Engineer: A phenylalanine sits at the very tip of this target, a CLASP N-terminal domain-containing protein from an unclassified Rhodotorula. The binder is an antibody Fv, numbered sequentially along each chain.

Target: MAVGPTLAVTATGVALADRPLDAILFDMRSKSEEIRLRAAHELSNYVLASSRTLSAEAFNKAYSEIHARCFALVNSSDLQDKLAGITAIDKLVDVLGNDMSRAIRLAASVQRAFPCPDPLVMTMAAKVFGKSPLF

Starting Fv: VH: EVQLQQSGAELVKPGASVKLSCKASGYTFTNYLMHWVKQRPGRGLEWIGRIYPFFNIIKYNEKFKSKATLTVDKPSSTAYMQLSSLTSEDSAVYYCARFDVDTGIGFDYWGQGTTLTVSS VL: QAVVTQESALTTSPGETVTLTCRSSTGAVTTSNFANWVQEKPDHLFTGLIGGTSNRAPGVPARFSGSLIGNKAALTITGAQTEDEAIYFCALLDGTHWVFGGGTKLTVL

This is the structural model for those sequences.
């Protein structure tokens, strides 16, 4: 069952711990790889849940906010922010499929962050471009 | 002014290899994809492949996977395509074409073409 | 691999509206095929006209427009001019590969 970011559940054992987007994106900036990978998985689930439970109009608004937050991270002067942003975009590409309009916008967001001297950011960016049908 | 200047015509023997070049100017070379396209007389266009110069991300048409090798030289803003084991089927005009992903315009600027003649 | 089909030839007159079409063997053309239209004039002069179905390249006259009509990509020239006499290729994205059509020779008499 897809659950929105603010929905609480009963003691009868349905999922309890949907975190707000701010908390997820904060953890994506963690120096701990384990925390980053868990947060990246949570972001995927957050977007999938939103796409399944919201109207198309509400989801487009929520997605635009998520994309804007990721874009800001990619353009940050802080390297950990850049890594978080590109990792988030990598997950967005995975969950959004072949949506051509969103693929173009995601590629543009990553492309505008270059050049970047950090090898890890560069490796992740190459992974993101490799997933796009246009690259 | 965006320009793609391709190398001159080639006359080669069967079995040889040739390396065609495409020198870009008037834009940031690494920000755009470069595509290669084949045109034979009386035939349409065949897409050979593309390269993203900044990361050397390359995709080939499967028909050309064992025939063509795409490379770039970033300092000179030049794209290359090497064609190997040439036969008369490789006689064609070859184009480089810039591809703009960011604006969604696609194939926008084309080189003038390089004529390759494989003569037995 | 997909086969992309275009009219082999069309004839029009100056001032007329003409529409060229582009069909895929694998199904309906959608925005996911990222349709491109390219003009070839004599001596191998290629110019990109339209990409992403409907986005006009810089400097391309407004009389050129791209759209989806039915299950096909379409290039419409509203008010054709004699200099529009050329061969027009469409290209469709099929997965990660581009497929060009056979081209339409447009004659403007």

What surrounds that phenylalanine?

Analyst: All structures and outcomes here are model predictions, plausible but untested by experiment. That residue, F135, ends a loop with P133 and L134, and VH L33, R50, Y52 and V101 gather around it. Nearby, VH F54 and F55 cover a hydrophobic, largely helical patch of the target.

Engineer: What do VH D102->N and VL F34->Y do together?

Analyst: Predicted binding is about the same, so the parent stays. In CDR-H3, a salt bridge to target R112 gives way to a hydrogen bond to Q111, while VL Y34 rests on target I104 and L134 as the phenylalanine does. The salt bridge seems replaceable, at least in this pairing.

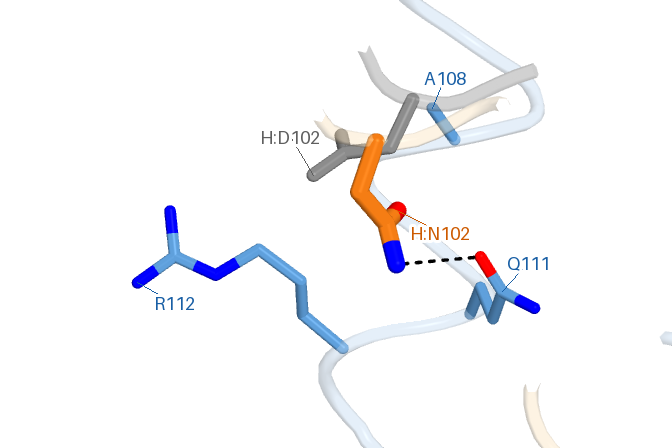
VH D102->N near target A108, Q111 and R112, with the old side chain gray, the new one orange and the target blue. Dashes in these pictures mark polar contacts in a single prediction; the text goes by what most predictions agree on, which may be fewer bonds.

Engineer: And VH L33->K, in CDR-H1?

Analyst: This mutant is predicted to bind far worse. The leucine lies against target F135, and with lysine the model finds no reliable placement. Burying a charge beside that ring is probably costly.

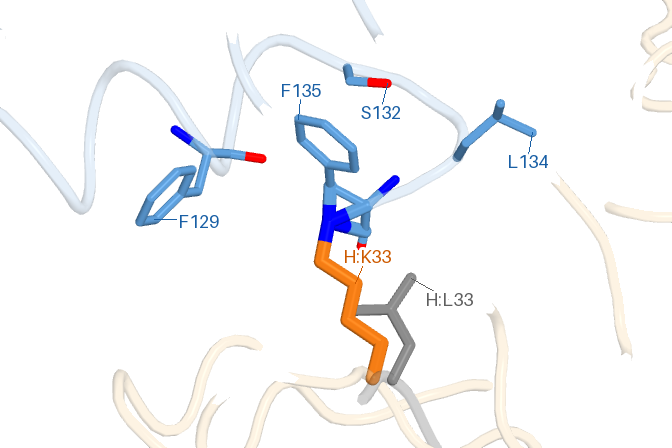
VH L33->K with target F129, S132, L134 and F135.

Engineer: How about VH F55->W, in CDR-H2?

Analyst: That is expected to hurt. The phenylalanine nestles among target F114, M122, A125, A126 and F129. Tryptophan leaves the docking uncertain, perhaps because its larger ring outgrows the hollow.

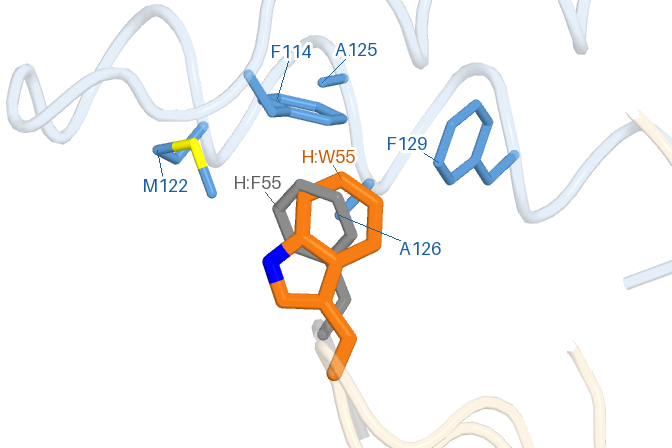
VH F55->W among target F114, M122, A125, A126 and F129.

Engineer: What about VH Y52->W with VH K59->Q?

Analyst: Predicted binding is weaker. In the parent, Y52 presses on target F129 and F135, while K59 only grazes F135. The mutant has no dependable pose. I suspect the more deeply engaged position, but the edits aren't separated.

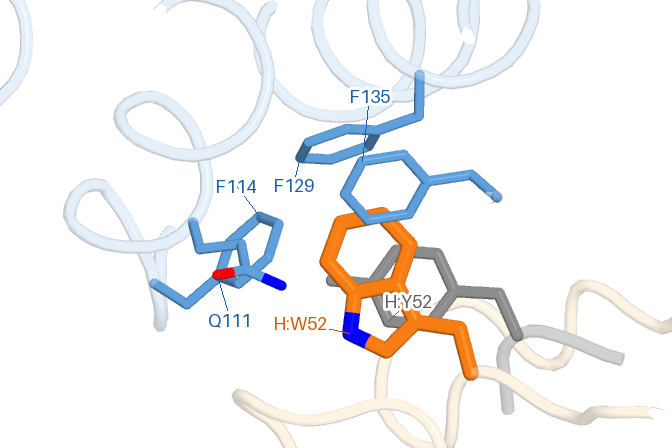
VH Y52->W with target Q111, F114, F129 and F135.

Engineer: What does VL G95->L do in CDR-L3?

Analyst: It is superior by the score and becomes the parent. Either residue only brushes target P133, and VH F54 loses touch with target P115, so the contacts don't explain the gain.

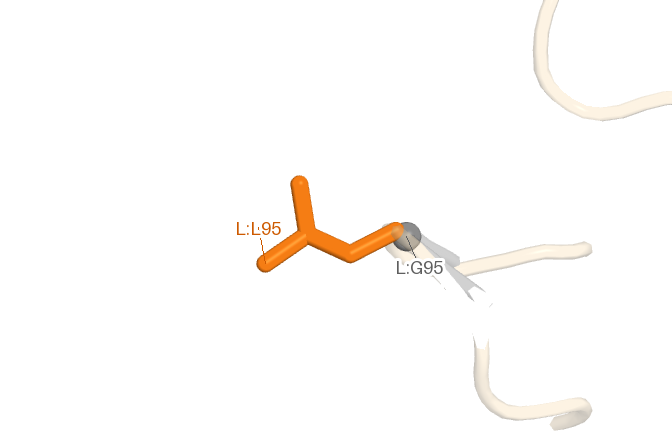
VL G95->L, with no target residue close enough to draw.

Engineer: On that parent, how does VH L33->F fare?

Analyst: It is predicted to bind much worse. Leucine's contact with target F135 gives way to an uncertain arrangement. Phenylalanine is hydrophobic too, so the trouble may be its size and shape.

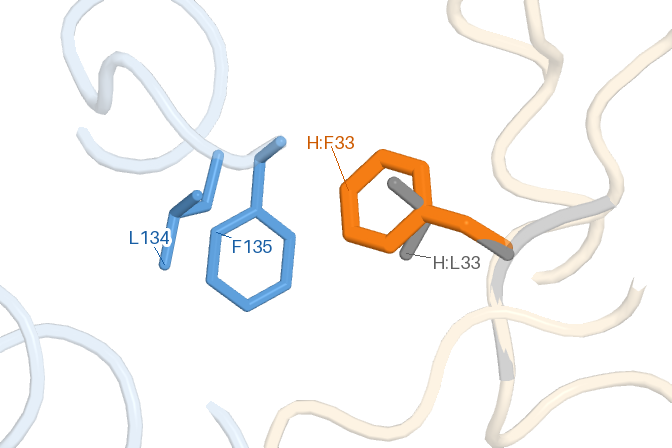
VH L33->F laid onto the parent's pose, with target L134 and F135.

Engineer: And VH L33->I?

Analyst: Predicted binding is far weaker, again without a trustworthy pose. Isoleucine matches leucine's size but branches closer to the backbone, which suggests that the fit against target F135 depends on exact shape.

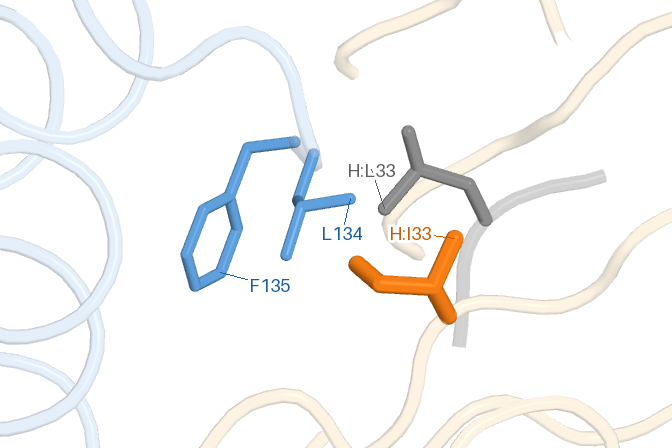
VH L33->I beside target L134 and F135.

Engineer: What about VH L33->M plus VL T96->S?

Analyst: The pair is expected to hurt badly. The parent's VH L33 meets target F135 and its VL T96 meets P133; the mutant can't be placed with confidence. Methionine lacks leucine's branch and serine lacks threonine's methyl, and either loss could matter.

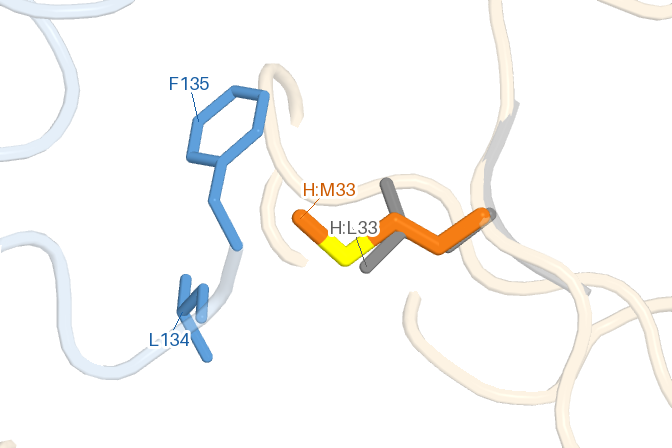
VH L33->M laid onto the parent's pose, with target L134 and F135.

Engineer: How do VH F54->L and VL F34->L fare together?

Analyst: This mutant is predicted to bind better and takes over as parent. VH L54 keeps target F114 but lets go of M122. In CDR-L1, VL L34 keeps target I104 and L134 but releases M100. Smaller hydrophobic side chains may let the Fv settle more comfortably, though neither edit can be credited alone.

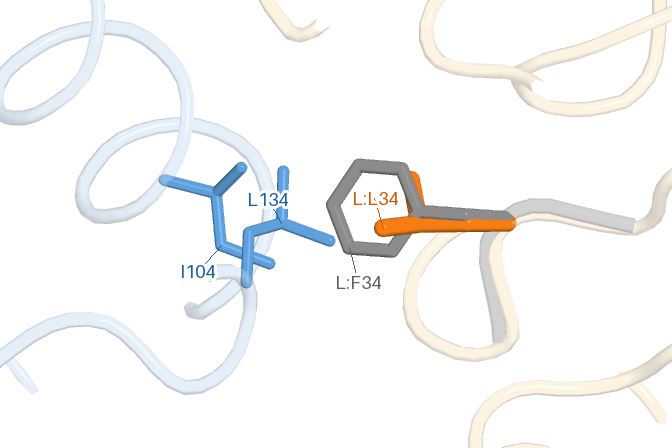
VL F34->L by target I104 and L134, with the old binder laid onto the new pose.

Engineer: From there, what does VH Y52->I do?

Analyst: It is far inferior by the score. In this parent, the tyrosine hydrogen-bonds to target Q111 and lies against Q111, F129 and F135. Isoleucine yields no convincing pose, plausibly because it lacks both the reach and the flat ring.

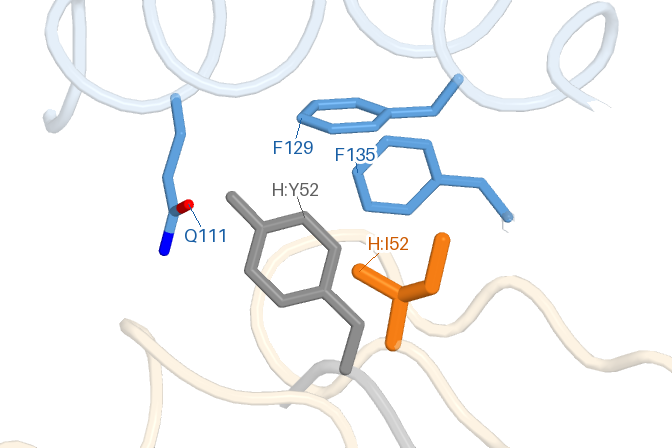
VH Y52->I with target Q111, F129 and F135.

Engineer: And VH R50->Y, in the same loop?

Analyst: Predicted binding is much weaker. The arginine hydrogen-bonds to the backbone of target P133, L134 and F135 and leans on the latter two. With tyrosine the placement is unreliable; a rigid ring may crowd the target's tail.

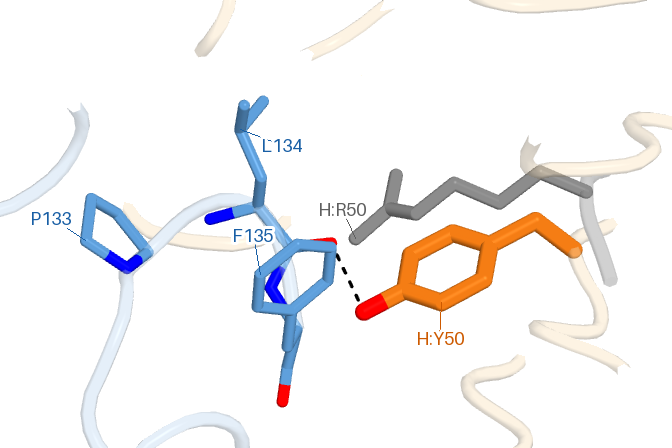
VH R50->Y with target P133, L134 and F135.

Engineer: What happens with VH F55->Q?

Analyst: It is expected to hurt greatly, and the pose becomes doubtful. A polar amide is probably a poor substitute for the ring in the oily hollow around target F114, M122 and F129.

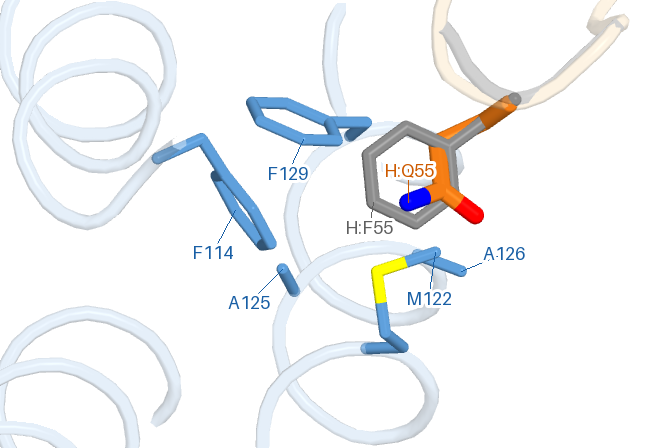
VH F55->Q laid onto the parent's pose, among target F114, M122, A125, A126 and F129.

Engineer: What if VH L33->F comes with VH F99->L?

Analyst: That mutant is predicted to bind far worse. F33 reaches target L134 as well as F135, but L99 in CDR-H3 keeps only a glancing touch on L134. VH R50 also stops packing against L134, and VL L93 leaves target P133. Exchanging ring and leucine apparently doesn't reproduce the fit.

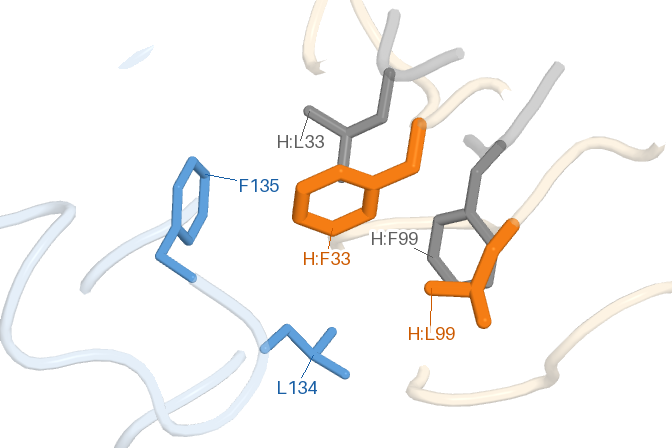
VH L33->F and F99->L with target L134 and F135.

Engineer: How about VH R50->S?

Analyst: Predicted binding is essentially unchanged, and the parent stays. Serine gives up arginine's hydrogen bonds and just skims target L134. Others seem to compensate: VH K59 bonds to the target's P133 backbone, VH L33 reaches L134, and VH D102 gains a backbone hydrogen bond with target R105. So tyrosine's trouble here is more likely bulk than missing bonds.

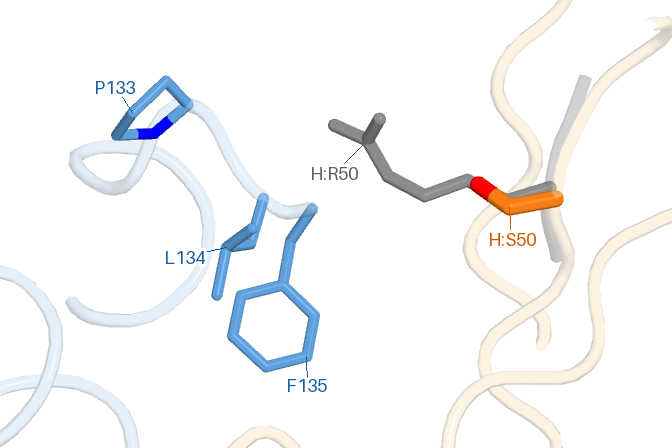
VH R50->S with target P133, L134 and F135.

Engineer: And VH Y52->R?

Analyst: It is greatly inferior by the score. Arginine keeps the hydrogen bond to target Q111 and the contacts with F129 and F135, even adding a bond to the F135 backbone. VH L54 and I57 gain contacts too, but VH R50 loses its hold on target L134. Neighboring positive charges may interfere with each other, or tyrosine's ring may simply fit best.

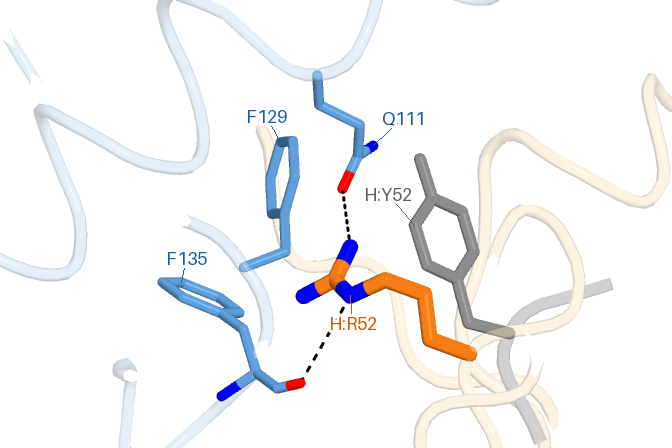
VH Y52->R with target Q111, F129 and F135.

Engineer: What does the reversal VL L95->G do?

Analyst: It is predicted to bind better and becomes the parent. Both residues make only marginal contact with target P133, so the interface offers no explanation. The preference has flipped since the edits at VH 54 and VL 34, so it may depend on context.

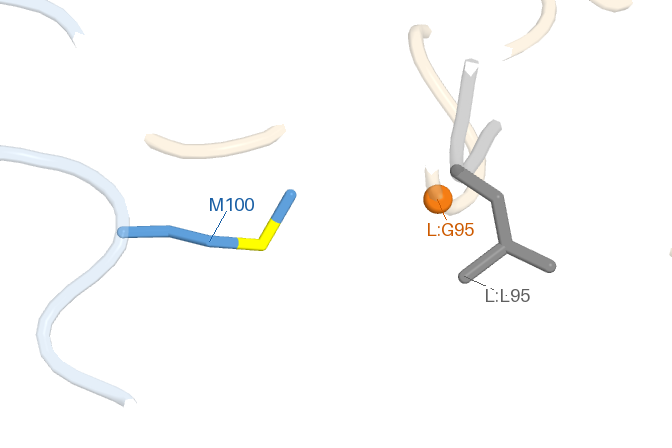
VL L95->G with target M100.

Engineer: And VH F55->Y with VL L34->F?

Analyst: Predicted binding is far weaker, with no credible pose. The parent has VH F55 in its hydrophobic hollow and VL L34 against target I104. Burying tyrosine's hydroxyl is the likelier problem, since earlier parents accommodate VL F34, but this mutant can't separate the two.

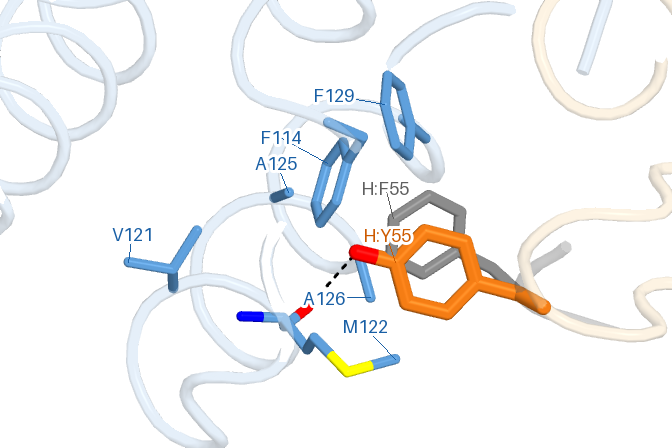
VH F55->Y among target F114, V121, M122, A125, A126 and F129.

Engineer: Which design is best overall?

Analyst: The one carrying just VH F54->L and VL F34->L. It is predicted to bind far better than the start, with a confidently modelled interface.

Final Fv: VH: EVQLQQSGAELVKPGASVKLSCKASGYTFTNYLMHWVKQRPGRGLEWIGRIYPLFNIIKYNEKFKSKATLTVDKPSSTAYMQLSSLTSEDSAVYYCARFDVDTGIGFDYWGQGTTLTVSS VL: QAVVTQESALTTSPGETVTLTCRSSTGAVTTSNLANWVQEKPDHLFTGLIGGTSNRAPGVPARFSGSLIGNKAALTITGAQTEDEAIYFCALLDGTHWVFGGGTKLTVL

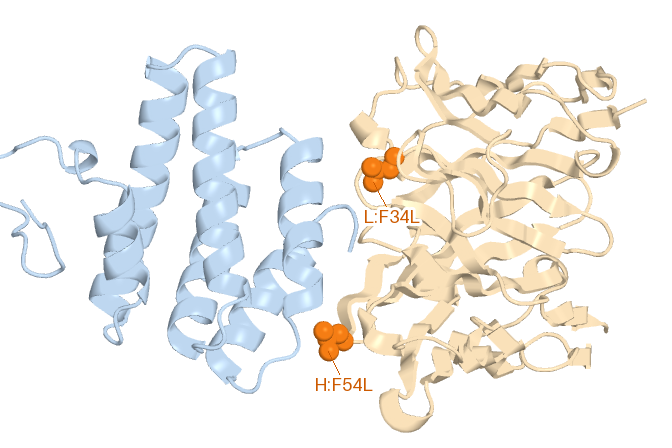
The final complex, with the target pale blue, the binder pale orange and side chains that differ from the start as orange spheres.

Engineer: So what does this target want from a binder?

Analyst: The predictions favor closely fitted hydrophobic side chains. Against target F135 they want leucine at VH 33 and tyrosine at VH 52, which also meets Q111 and F129. The hollow between target F114, M122 and F129 suits phenylalanine at VH 55. VH F99 and V101 and VL L93 and T96 complete the cradle for the target's tail, though none is varied alone. Leucines at VH 54 and VL 34 are favored as a pair, with glycine at VL 95 alongside them.

The polar contacts look more negotiable: VH 50 takes arginine or serine, and VH 102 tolerates asparagine in the one pairing seen. The predictions argue against a tyrosine ring at VH 50, a charge at VH 33 or 52, and extra bulk or polarity at VH 55. At VH 33, even a swap as mild as isoleucine is expected to cost heavily.